# A minibinder for a Saccharomonospora DUF1902 protein

A loop tryptophan, offering its broad indole ring as a packing surface, marked the binding site on the DUF1902 domain-containing protein from Saccharomonospora. All structures and binding outcomes described here were computed, not measured.

Target sequence: MTQQIELMLRFDWGAGPFWVSVDQSISDDYSVEDITEVIAVSEVLLAEIAAWNQRYQQTFDHADPASSGIADPEKQKQWVDEGLQLARRLKYEVGPAVQVTYVPLGGQESIISA

Starting binder sequence: MHEILLLGEFSIEEIKRLIAEKAGISEENFVIYELKPDWFYVEAYGLSEKEIKQIKKVLRNFGLHVLP

This is the structural model for those sequences.
């Protein structure tokens, strides 16, 4: 029996951005430093995903958490679209055996085709 | 004691059930407060770091944001 490995790119505060499920189990999150323990990803792509993730993570307002995030809808959309492009590159690198899903912040998840 | 701040469109009962049933943590070990609509504060007592990580993992997997 071949295990089903699902890799998700999903932003969440203080977690991820990689989420790995094996055989539809509850997902474990992995940082850019830890994901290579389970899935091979190039250093260049990891650095870009790290920078992308950090740009949103740094918007968290500890004094007023409700104001966190990118306030400009155009800039938020651009950031979400950048995540989609990163997920497409991630799918290319991990190959056909690993299902890749992108979950846009505030939107519907989508499976990334090769 | 650990303090966990949550955001999500959930009731206290739903969060309690997730922690108890999905994370396997006794209801005796935590109390949930609603700060305002969709904002919750969990006080957790007598739990290991591993158990706290399990709570956070379950809550994130079921759609709650666990805030830093």
């Amino acid at each position: 029996m071949t295990q089903q490995i699902e890799l998700m790119l999903r932003f969440d505060w203080g977690a991820g951005p990689f989420w790995v499920s094996v055989d539809q189990s509850i997902s474990d999150d992995y940082s850019v430093e830890d994901i290579t323990e389970v899935i091979a990803v190039s250093e260049v792509l990891l650095a870009e995903i790290a920078a992308w993730n950090q740009r949103y993570q740094q918007t968290f307002d500890h004094a007023d958490p409700a104001s966190s995030g990118i306030a400009d809808p155009e800039k938020q959309k651009q950031w979400v679209d950048e995540g989609l492009q990163l997920a497409r590159r991630l799918k290319y690198e991990v190959g056909p055996a690993v299902q890749v899903t992108y979950v846009p912040l505030g939107g519907q998840e989508s499976i990334i085709s090769a | 004691m650990h303090e966990i701040l949550l955001l999500g469109e959930f009731s206290i009962e739903e969060i309690k059930r997730l922690i108890a049933e999905k994370a396997g943590i006794s209801e005796e070990n935590f109390v949930i407060y609603e700060l305002k609509p969709d904002w919750f504060y969990v006080e957790a007592y007598g739990l290991s770091e591993k158990e706290i990580k399990q709570i956070k993992k379950v809550l994130r997997n079921f759609g709650l944001h666990v805030l830093p």

That tryptophan, target W13, joined target F60 in meeting L67 and P68 of the 68-residue binder's C-terminal tail. The binder's second helix lay against target A15, W19 and I26 to D28, while its third strand reached target P65 and A66. Each step made substitutions in the template, meaning the best binder so far.

## The tail and second helix

Step 1 combined N61Y in the second helix with L67Y in the tail and was predicted to impair binding severely. N61 had packed against target I26 and S27 and hydrogen-bonded to the latter's backbone, while L67 had rested on target W13 and F60. The variant had no reliable placement, perhaps because one or both tyrosines were too bulky.

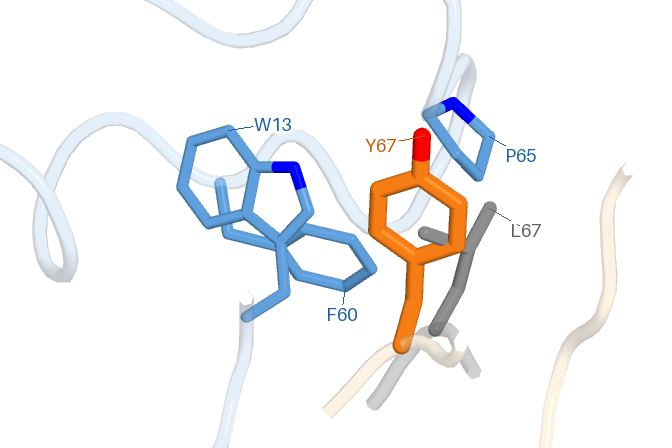
Binder L67Y beside target W13, F60 and P65, with the old side chain gray, the new one orange and target residues blue. Throughout, dashed lines are the polar contacts of just the one model drawn; the text follows the consensus of the predictions, so the two can differ.

In step 2, K22L, Y41E and L67F greatly impaired predicted binding. Neither K22 in the first helix nor Y41 in the third strand had held a steady target contact. A rigid phenyl ring may have fitted poorly in place of L67, although effects on the binder's own fold could also explain why no clear pose emerged.

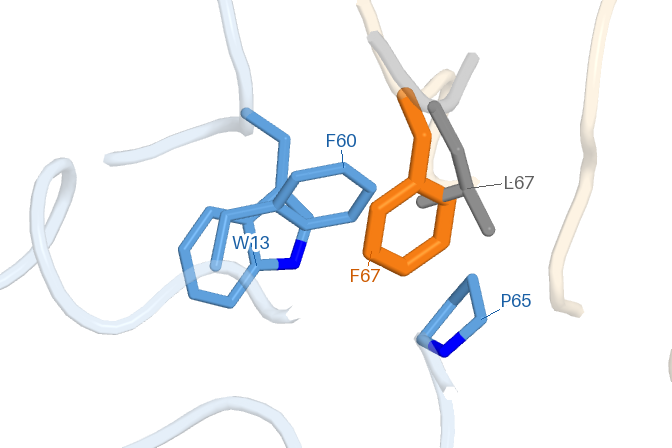
Binder L67F with target W13, F60 and P65.

R60F and P68R, in step 3, were predicted to impair binding sharply. R60 had extended from the second helix across target A15 and W19, and the terminal P68 had nestled against target W13, F60 and H62. Exchanging a flexible, charged chain for a ring, and a compact ring for a long cation, left no dependable bound arrangement.

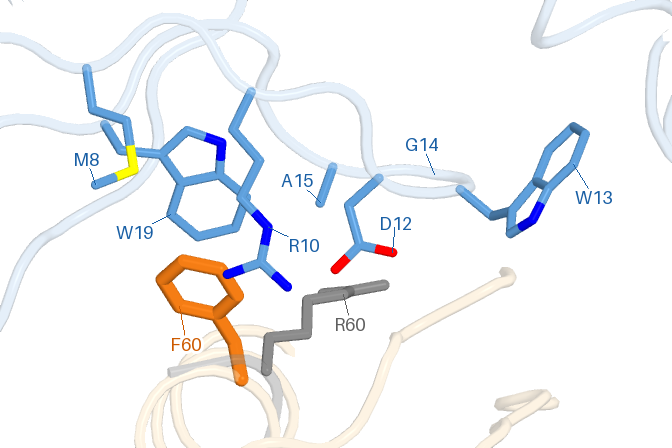
Binder R60F among target R10, D12, W13, A15 and W19.

Step 4 paired R60I with N61Y, and modelled binding was heavily impaired. Isoleucine lacks arginine's reach toward target W19, and tyrosine probably could not reproduce the short amide's hydrogen bond to the target S27 backbone. Either might have accounted for the uncertain docking.

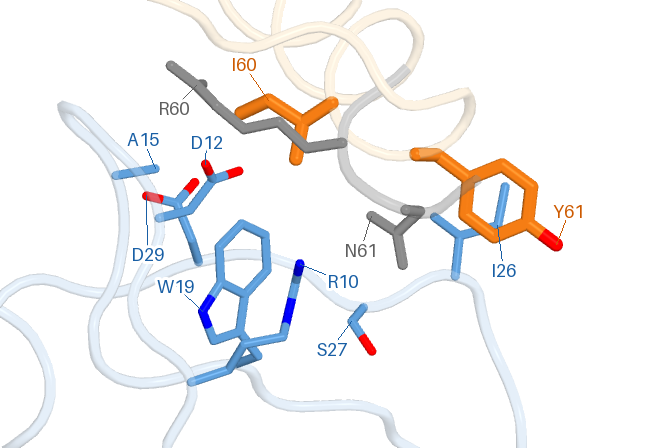
Binder R60I and N61Y near target A15, W19, I26 and S27.

A large predicted impairment followed W39I and P68I in step 5. The third strand gave up the indole that had covered target P65 and A66, and the tail lost its proline beside target W13. The binder found no convincing position, suggesting that hydrophobicity alone was insufficient at one or both sites.

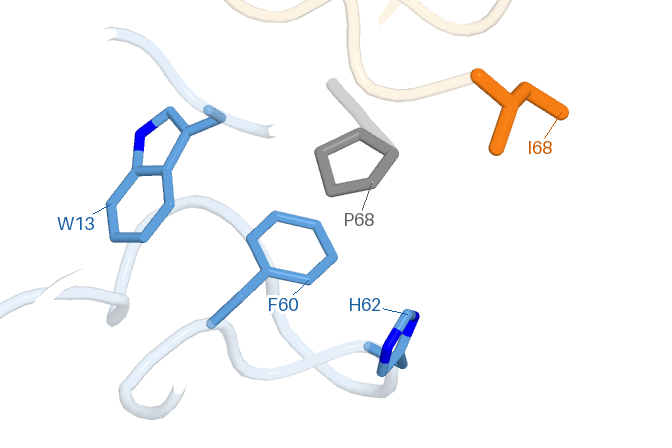
Binder P68I next to target W13, F60 and H62.

Step 6 introduced W39I, K57M and V66F, which together were expected to impair binding greatly. K57 in the second helix had formed a salt bridge with target D28, which neutral methionine cannot do. The indole of W39 also went, and tail residue V66, which had only grazed target W13, grew larger, so the unresolved pose had several possible causes.

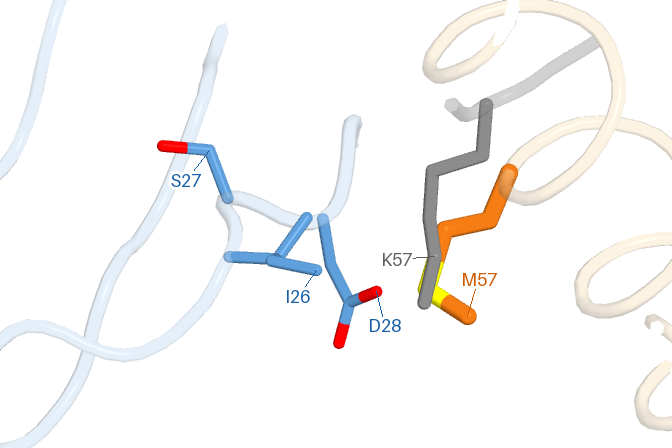
Binder K57M alongside target I26, S27 and D28.

## The strands and second helix

Step 7 combined W39E with L64V and was predicted to improve binding. E39 made no steady contact where tryptophan had packed on target P65 and A66, and V64 in the tail merely brushed target D12, as leucine had. Elsewhere, K57 gained packing against target I26, R60 a backbone hydrogen bond with target R10, and H65 packing against target W13. The binder may have settled differently, but the substituted residues' own contacts did not explain the gain. Both substitutions entered the template.

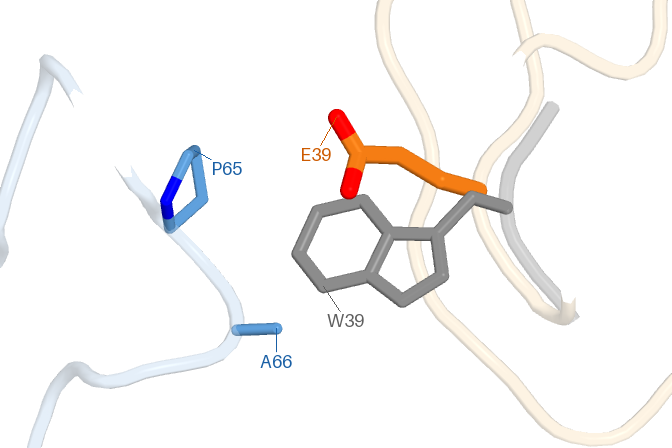
Binder W39E with target P65 and A66.

With K57Y and R60T in step 8, computed binding was severely impaired. Tyrosine offered no positive charge to target D28, and threonine was probably too short to span target A15 and W19 as arginine had. The complex could not be placed with confidence.

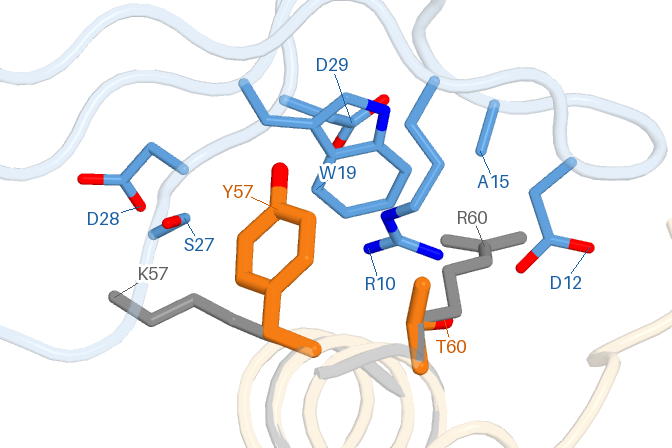
Binder R60T and K57Y, overlaid on the template's pose, near target A15, W19 and D28.

Step 9, L5E with K57R, was predicted to impair binding strongly. L5 in the first strand had lacked any lasting target contact, whereas K57 had touched target I26 and paired with target D28. Arginine preserved the charge, yet no clear pose remained. Its larger, flat head may have suited the site poorly, though this step could not separate the two substitutions.

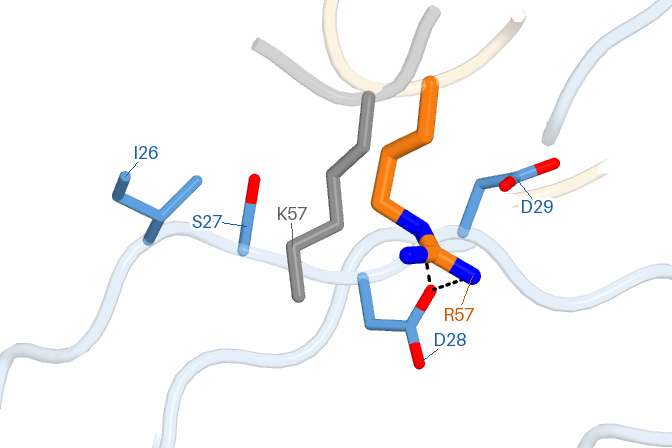
Binder K57R beside target I26, S27, D28 and D29.

E39K and R60V came in step 10 and greatly impaired modelled binding. The charge reversal affected a residue with no steady hold on the target. The likelier reason for the ill-defined complex was valine, which is short, less favorable in helices and unlikely to replace R60 against target A15 and W19.

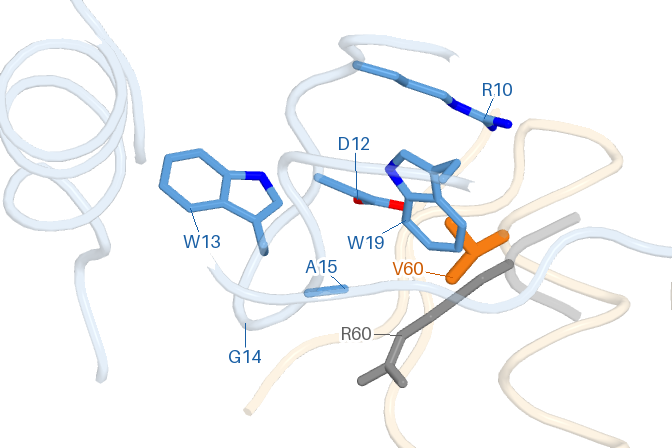
Binder R60V among target R10, D12, A15 and W19.

In step 11, K57W and V58I were predicted to impair binding by a wide margin. V58 had only skimmed target I26, and isoleucine was a modest enlargement of this helix residue. Tryptophan added bulk and removed the charge facing target D28, making it the more plausible cause of the unsettled placement.

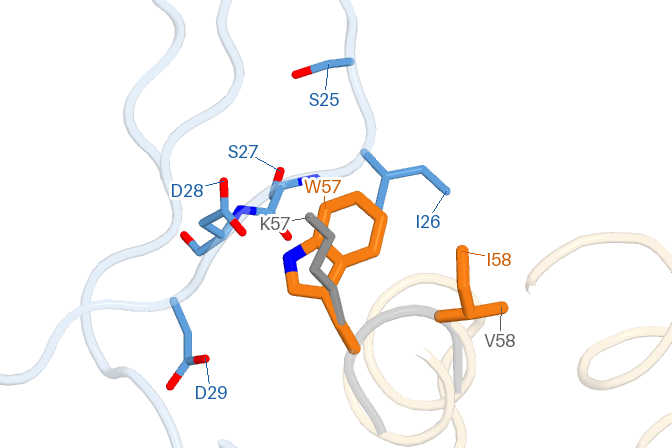
Binder K57W and V58I, superimposed on the template's pose, with target I26, S27 and D28.

Step 12 brought L7Q, K57L and L67Q, with a severe predicted impairment. L7 in the first strand had packed against target P65 and A66, and L67 against target W13, F60 and P65. Polar amides probably suited these nonpolar surfaces poorly, and leucine could not keep the salt bridge to target D28. No trustworthy pose resulted.

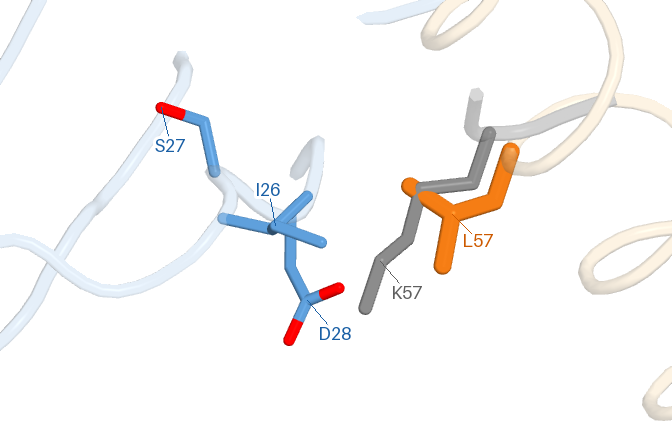
Binder K57L near target I26, S27 and D28.

For L7D, H65E and L67A in step 13, binding was also predicted to be greatly impaired. H65 had hydrogen-bonded to target D12, which glutamate might repel. Aspartate put a charge where L7 had met target P65 and A66, and alanine removed most of the side chain facing target F60. The binder's position became uncertain.

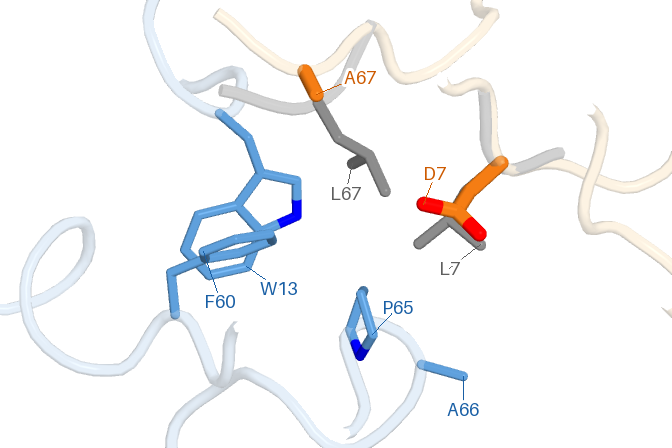
Binder L67A and L7D, laid onto the template's pose, beside target W13, F60, P65 and A66.

Step 14 joined E39Q, V58W and R60V and sharply impaired computed binding. R60 again lost the long chain that had lain on target A15 and W19, while an indole may have crowded target I26, which V58 had touched lightly. Without a credible pose, these possibilities remained unresolved.

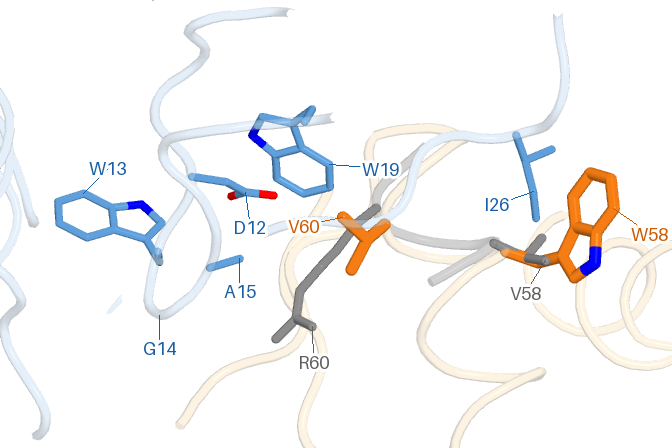
Binder R60V and V58W with target A15, W19 and I26.

L5E, P37E and E39W, in step 15, were predicted to improve binding. The restored W39 packed against target P65, where glutamate had made no steady contact, and aromatic faces generally pair well with proline rings. E5 lightly touched the same proline, while binder loop position 37 had no steady contact before or after. The indole offered a plausible explanation, but its effect was not isolated. All three were carried into the template, and the tolerance of E5 here pointed toward K57R as the problem in step 9.

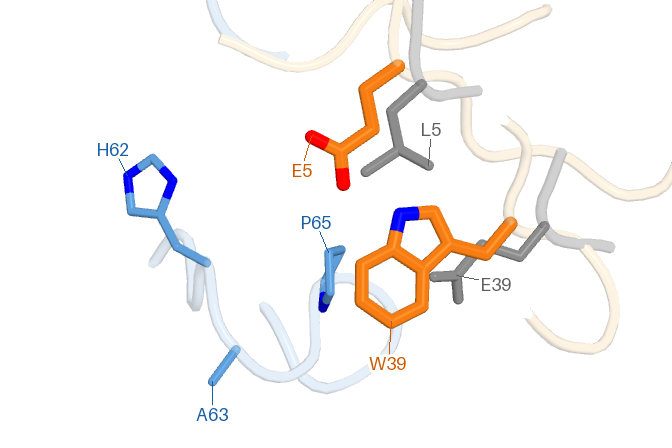
Binder E39W and L5E near target H62, A63 and P65.

## Around the target's aromatic residues

Step 16 changed the tail through H65L, V66R and L67F, and predicted binding was heavily impaired. Leucine could not supply the hydrogen bond from H65 to target D12, arginine added charge where V66 had grazed target W13, and phenylalanine enlarged the residue fitted against target F60 and P65. Any of these might have cost the binder its defined pose.

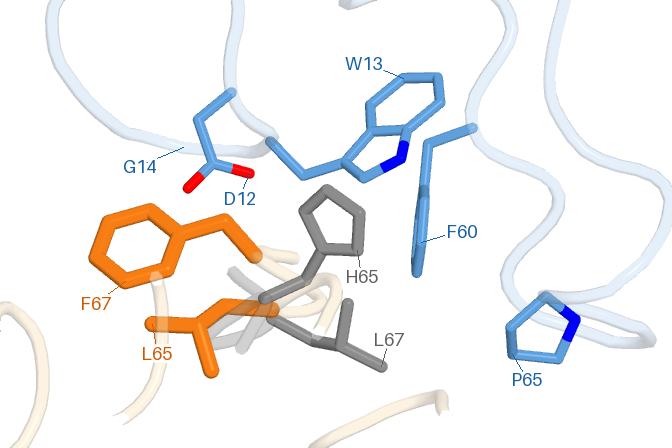
Binder L67F and H65L beside target D12, W13, F60 and P65.

R60H, L67T and P68I were expected to impair binding greatly in step 17. Histidine shortened the reach toward target A15 and W19, threonine offered less nonpolar surface to target F60 and P65, and isoleucine replaced the proline lying on target W13, G14 and F60. No reliable complex was found.

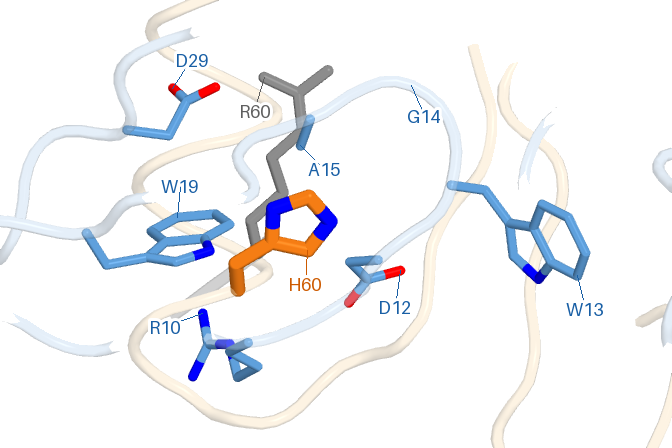
Binder R60H among target R10, D12, A15 and W19.

Step 18 paired R60S with L67V, giving a large predicted impairment. Both side chains shrank, and the docking became doubtful, plausibly through lost packing on target A15 and W19, on target F60 and P65, or on both surfaces.

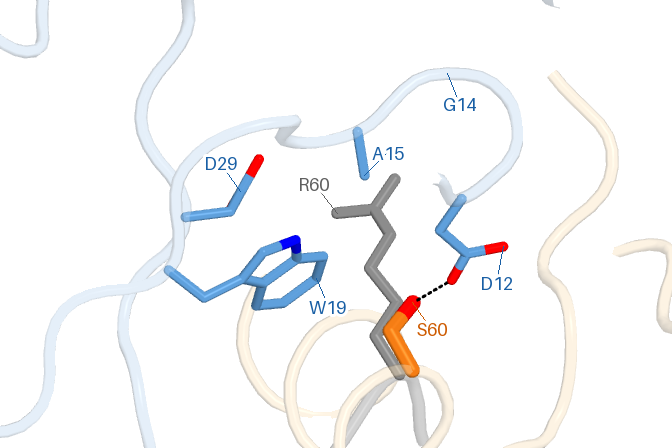
Binder R60S with target D12, A15, W19 and D29.

## The whole interface

The best design was the template from step 15, which differed from the start by L5E, P37E and L64V. It was predicted to bind far better than the starting binder, with a confidently modelled interface. These three residues touched the target lightly at most, so direct contacts did not readily explain the gain.

Final binder sequence: MHEIELLGEFSIEEIKRLIAEKAGISEENFVIYELKEDWFYVEAYGLSEKEIKQIKKVLRNFGVHVLP

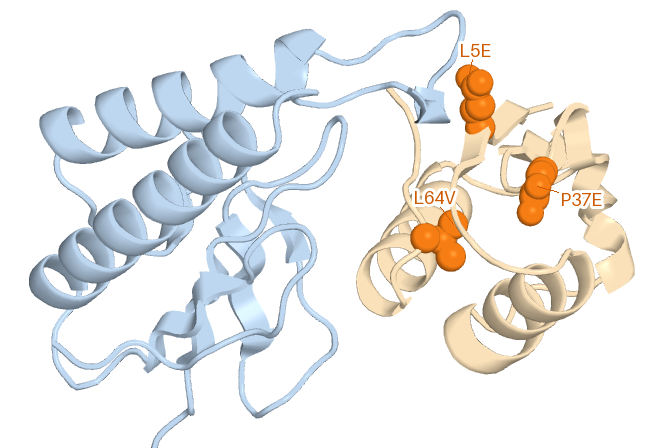
The final complex, with the target pale blue, the binder pale orange and side chains differing from the start as orange spheres.

The predictions favored a second helix with lysine at 57 to pair with target D28, a compact valine at 58 against target I26, a long arginine at 60 across target A15 and W19, and asparagine at 61 to hydrogen-bond to the target S27 backbone. In the tail, they favored H65 for target D12 and W13, an aliphatic L67 on target F60 and P65, and a compact P68 on target W13, G14 and F60. From the strands, L7 and W39 supplied nonpolar cover for target P65, although the interface persisted without W39.

The predictions disfavored variants that replaced K57, even with arginine, exchanged R60 for shorter or aromatic residues, made L67 larger, smaller or polar, or made L7 polar. Because every step changed several residues, these preferences were inferred from recurring patterns. The predicted gains came from changes around the edge of the interface, with its central side chains kept intact.